# Designing a nanobody against a cupin domain

The target is a cupin type-2 domain-containing protein from leotiomyceta.

Target sequence: MPTLTTTIPLTSLTYTIPSLNHTITLHLPNSSKHSAHLPPNSTHRILEIPLGSHWQPGAHWHEEHTEYIKILQGTAKVWINGRVRVLGEGEEVVFERRDVHNFCRAEIDGGEVLVVEEWTDREDGSKQVFFRNAFSLVRDTEKLGGLLWAFLRFFYLCSYRDNLLVFGPLCLPFWAQRFVTGVVFGVVRVVGRFAGWRSWYEEYTPVRLREVAEGRKKNL

Starting nanobody, numbered sequentially along the chain: QVKLEESGGGLVQAGRSLRLSCAASEHLDRFPIMGWFRQAPGKERESVAVIRRKGGSTSYADSVKGRFTISRDNAKKTLYLQMNSLKPEDTAVYYCAALQFKKGFEASWGQGTQVTVSS

All structures and binding outcomes here are computed predictions, with no measurements behind them.

## The CDR3 aromatics and CDR2 arginines

What happens with the binder replacements R53M, L99F and F101N? R53 forms a salt bridge with target E89, and L99 grazes target H37. F101 lies against the target's H27, I46, E48 and V115, with a backbone hydrogen bond to Q73.

Predicted affinity decreases sharply, so the starting design remains the parent sequence. No reliable pose emerges. Small, polar asparagine probably cannot cover the surface that phenylalanine did, though any of the three changes could be responsible.

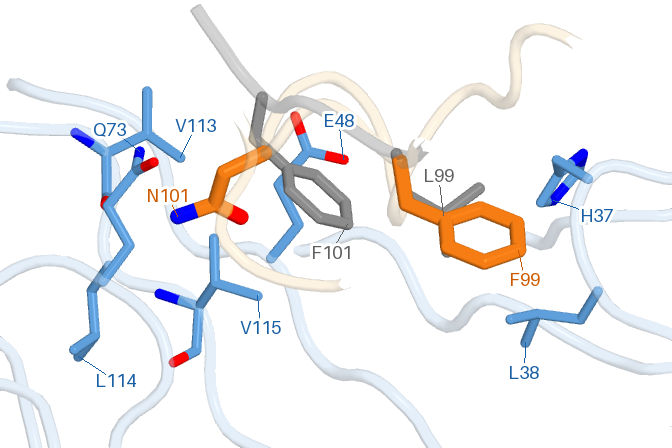
F101N and L99F are overlaid on the parent pose near target H37, E48 and V115, with old side chains gray, new ones orange and target residues blue. The close-ups each come from a single predicted structure, whose polar contacts are dashed; a bond that most other predictions lack is treated as absent in the text.

How do P32N, R52I and F101Q fare? Besides changing the same ring, they alter P32, which rests on target Q73, and R52, which lies along target K70 and L72 and pairs with E117.

The variant is far less likely to bind, by the model, and its placement is uncertain. Isoleucine offers hydrocarbon but no charge for E117, which may compound the loss of the ring.

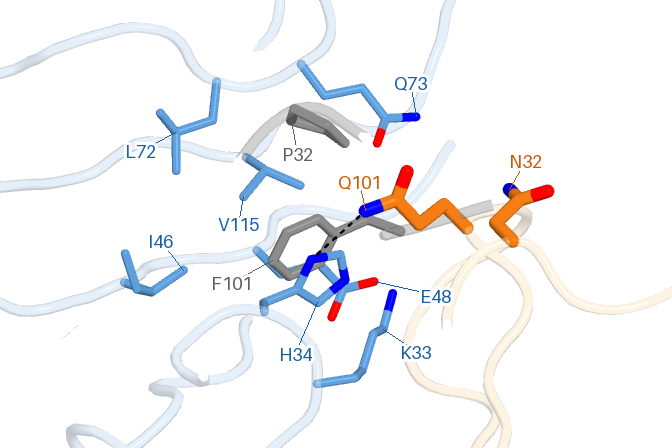
F101Q and P32N appear with target I46, L72, Q73 and V115.

What if F101 stays and the replacements are R52S, L99Q and F105N? Binder F105 sits against target H27 and H37, the latter also brushed by L99.

This is expected to be a much weaker binder. There is no dependable structure, but serine lacks arginine's reach and charge, and asparagine offers the histidines less surface than a phenyl ring.

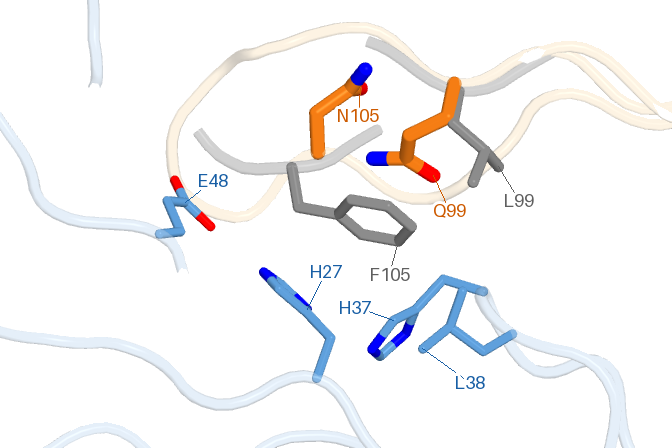
F105N and L99Q are overlaid on the parent pose beside target H27 and H37.

Can the binder take S59H, G104L and F105L? S59 has no steady partner, G104 only skims target E48, and leucine keeps the histidine-facing position 105 hydrophobic.

The result is far inferior by the score, with no trustworthy pose. Leucine may fit the histidines poorly at 105, or crowd the loop at 104.

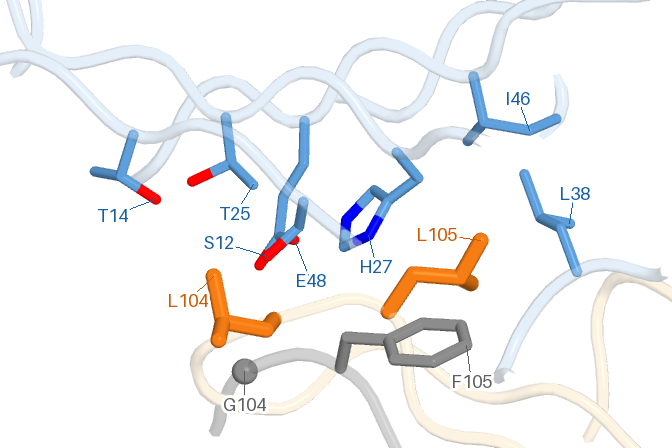
F105L and G104L are superimposed on the parent pose near target H27, I46 and E48.

## CDR2 and its neighbouring loops

What follows from R52Q, R53T and G104N? These neutralize the arginines paired with target E117 and E89 and add a side chain near target E48.

Predicted affinity falls steeply, and the binder cannot be placed with confidence. Losing both salt bridges is a plausible cause, although the glycine replacement may contribute.

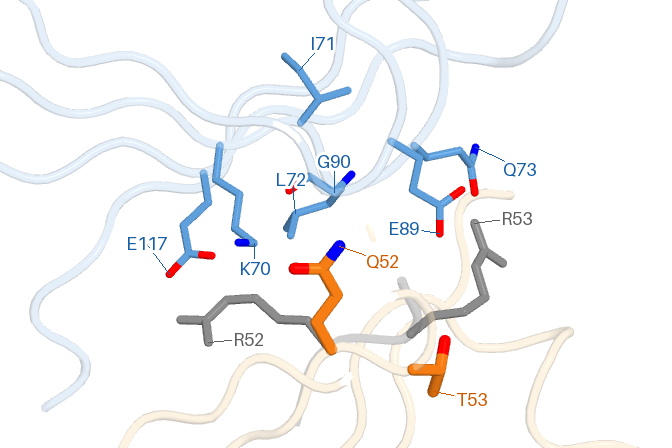
R52Q and R53T are overlaid on the parent pose near target K70, E89 and E117.

Suppose position 53 keeps its charge: how do P32G, R53K and S59E perform? The proline touches target Q73, the arginine pairs with target E89, and the serine has no lasting contact.

By the model, binding becomes much less likely, and no clear pose shows why. Glycine could loosen CDR1, lysine has a shorter reach, and the new glutamate might repel target E117.

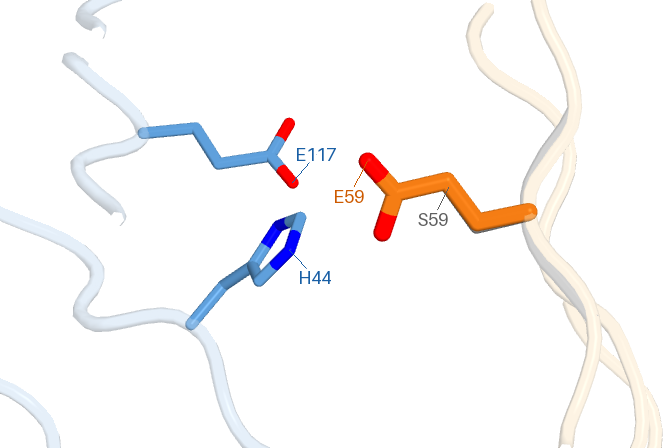
S59E is shown on the parent pose with target H44 and E117.

What about a larger ring against target H27 and H37? This round combines F105W with S59T and L99Q, at two positions making little or no contact.

A far weaker binder is expected. With the geometry unresolved, one can only suggest that tryptophan is too bulky or that glutamine suits position 99 poorly.

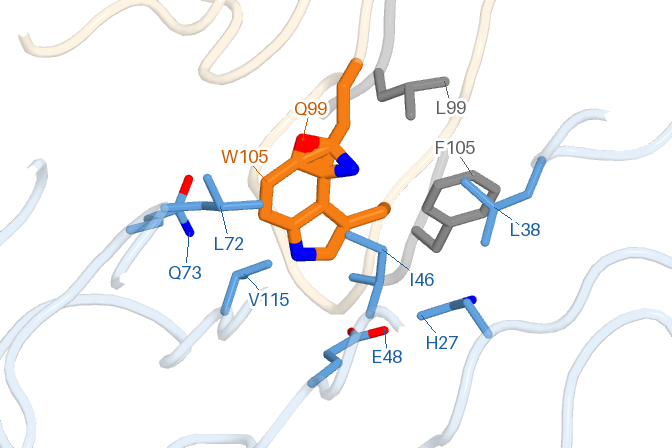
F105W and L99Q are laid onto the parent pose near target H27, I46 and E48.

How does the interface respond to P32M, R53V and F101T? They replace the proline on target Q73, the arginine at target E89 and the ring over target I46 and V115.

Predicted affinity decreases greatly, and no convincing complex forms in the model. Both the salt bridge and the broad aromatic surface may be missed.

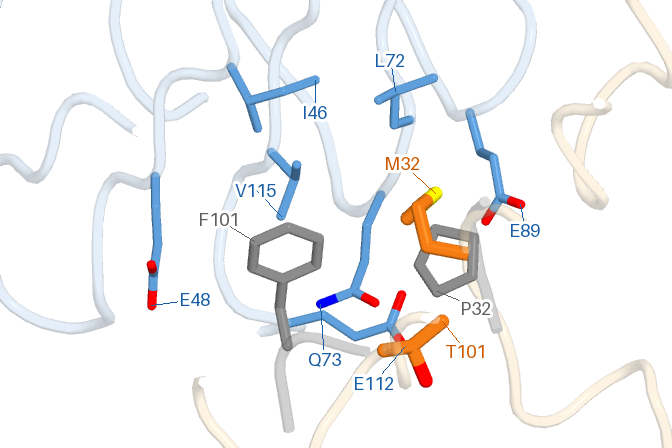
F101T and P32M are overlaid on the parent pose beside target I46, Q73 and V115.

What do R53H, S57W and L99R do? Binder S57 hydrogen-bonds to target K70, while R53 and L99 face target E89 and H37.

By the score, the variant is greatly inferior, and its pose is unreliable. Tryptophan probably cannot mimic serine's small hydroxyl, and histidine, mostly neutral, is a doubtful partner for glutamate.

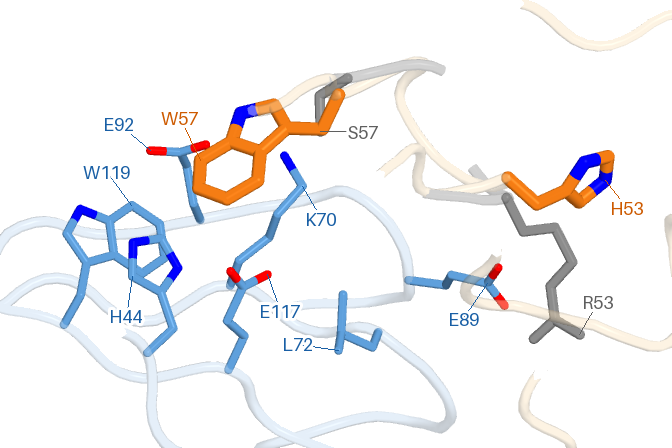
S57W and R53H are superimposed on the parent pose near target K70, E89 and E117.

With both arginines and CDR3 untouched, what comes of P32D, I33F and S57Q? The original residues meet target Q73, L72 and K70, respectively.

The model finds this design much less likely to bind and gives it no settled position. Larger side chains at 33 and 57 might crowd that target strand, or aspartate might be unwelcome near an acidic surface.

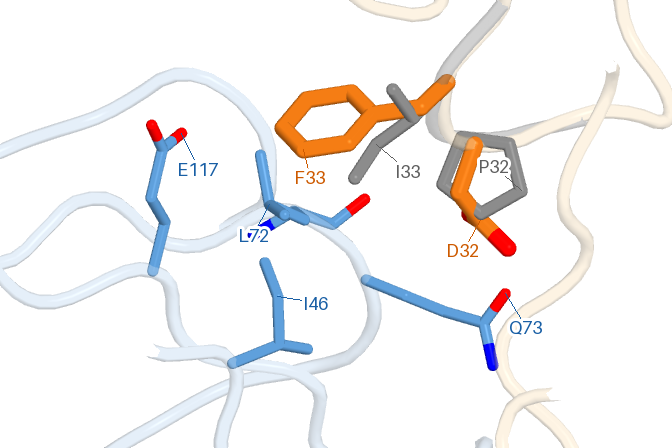
I33F and P32D are overlaid on the parent pose with target L72 and Q73.

Where do R52E, R53K and F105A lead? They reverse the charge facing target E117, keep the one facing target E89, and trim the ring on target H27 and H37 to a methyl group.

Predicted affinity drops heavily. No firm pose is available, but repulsion between glutamates and lost packing on the histidines are both reasonable explanations.

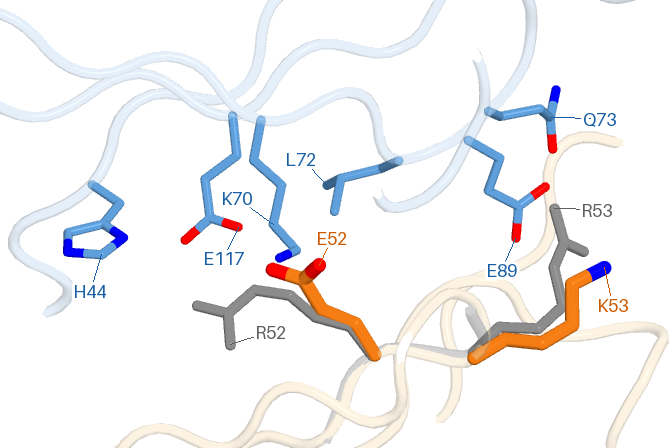
R52E and R53K are laid onto the parent pose near target K70, E89 and E117.

## The edge of the interface

What is the effect of D29S, G104S and A107V? Binder D29 and A107 have no steady target contact, and G104 just reaches target E48.

Predicted affinity increases, and all three replacements enter the parent sequence. S29 still has no partner, S104 still skims E48, and V107 now brushes target H37, while binder F101 loses its packing against target H27. Valine may add a little hydrophobic cover, but the contacts do not clearly explain the gain.

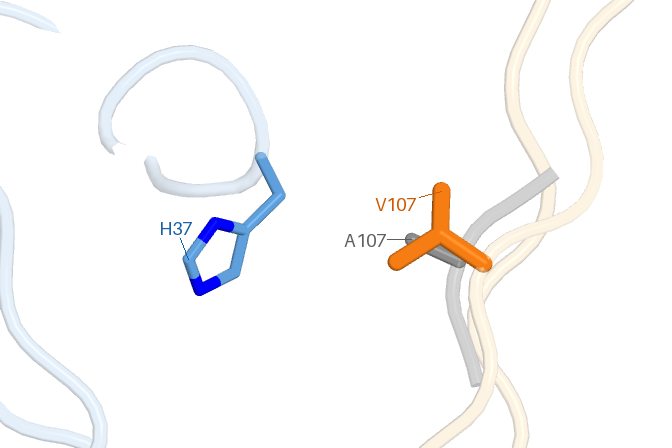
A107V is shown beside target H37.

## The target's histidines and the K70–Q73 strand

How does this parent sequence handle R52A, L99F and F105R? R52 still lies on target K70 and L72 and pairs with E117, though its charge is close to that of K70. L99 grazes target H37, and F105 covers H27 and H37.

The variant is expected to be a much weaker binder and is set aside. It has no credible pose. Any relief from repulsion by K70 seems outweighed by lost contacts or added bulk at 99.

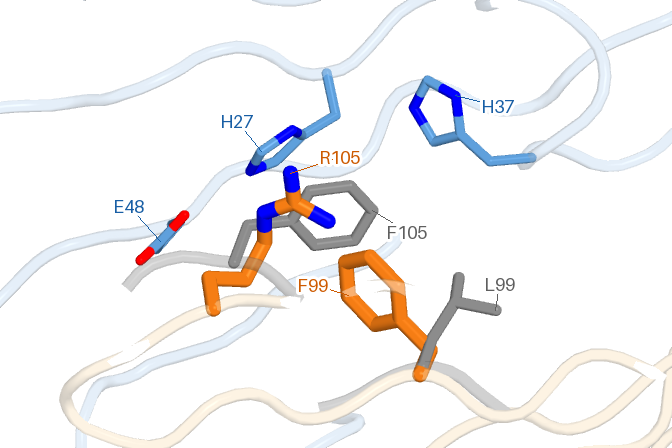
F105R and L99F are overlaid on the parent pose near target H27, H37 and E48.

What about R52Y, K102T and F105I? These change the same partners of target E117 and the histidines, along with a lysine that only grazes target V113.

The design is far inferior by the score, so the parent sequence stands. Y52 keeps the packing on K70 and L72 but trades the salt bridge for a hydrogen bond to E117. T102 still grazes V113, and I105 meets target H27 and I46 instead of H27 and H37. Binder F101 shifts from target I46 and E48 toward L72 and Q73, and binder P32 loses Q73. The missing charge and rearranged packing may both matter.

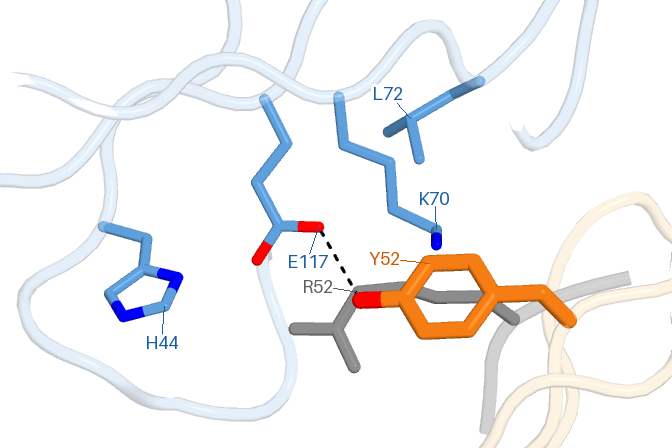
R52Y appears among target H44, K70, L72 and E117.

What results from P32T, L99A and S104G? P32 rests on target Q73, L99 lightly touches target H37, and S104, beside target E48, returns to glycine.

This variant is more likely to bind, by the model, and becomes the parent sequence. T32 lies against target L72 and Q73 and hydrogen-bonds to Q73, A99 settles onto H37, and G104 still skims E48. Binder I33 also gains H37, R53 adds a salt bridge to target E112, and K54 gains a backbone hydrogen bond to target E89. Binder F37 loses H37, and F101 loses target I46.

Threonine can donate hydrogen bonds where proline cannot, and alanine may let H37 sit closer. That would fit the poor results with larger residues at 99, but no round isolates either effect.

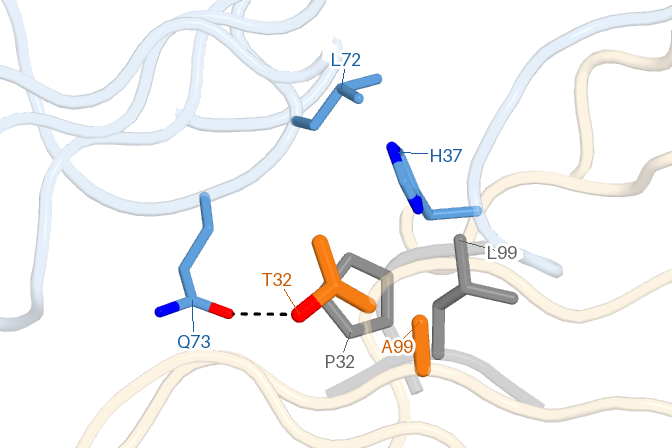
P32T and L99A are shown with target H37, L72 and Q73.

## The whole interface

The best design carries D29S, P32T, L99A and A107V. It has a confidently modelled interface and is expected to be a much stronger binder than the start.

Final sequence: QVKLEESGGGLVQAGRSLRLSCAASEHLSRFTIMGWFRQAPGKERESVAVIRRKGGSTSYADSVKGRFTISRDNAKKTLYLQMNSLKPEDTAVYYCAAAQFKKGFEVSWGQGTQVTVSS

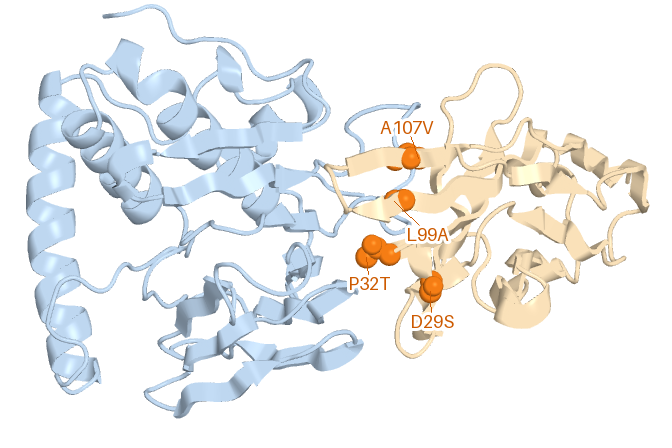
The final complex shows the target in pale blue and the binder in pale orange, with side chains that differ from the start as orange spheres.

The predictions favor keeping binder R52 paired with target E117 and binder R53 paired with target E89 and E112. They also favor phenylalanine at 101, over target H27, E48 and V115, and at 105, against target H27 and H37. Around this core, binder V107, F37 and W109 cover target A36, while binder S47, V50 and S59 meet target P40.

Every round that replaced one of those arginines or phenylalanines fared far worse, even with similar chemistry, though always alongside other changes. The predictions likewise argue against added bulk at binder positions 33, 57, 99 and 104. They favor compact side chains around an intact core: threonine at 32 to hydrogen-bond with target Q73, alanine at 99 against target H37, glycine or serine at 104, and valine at 107.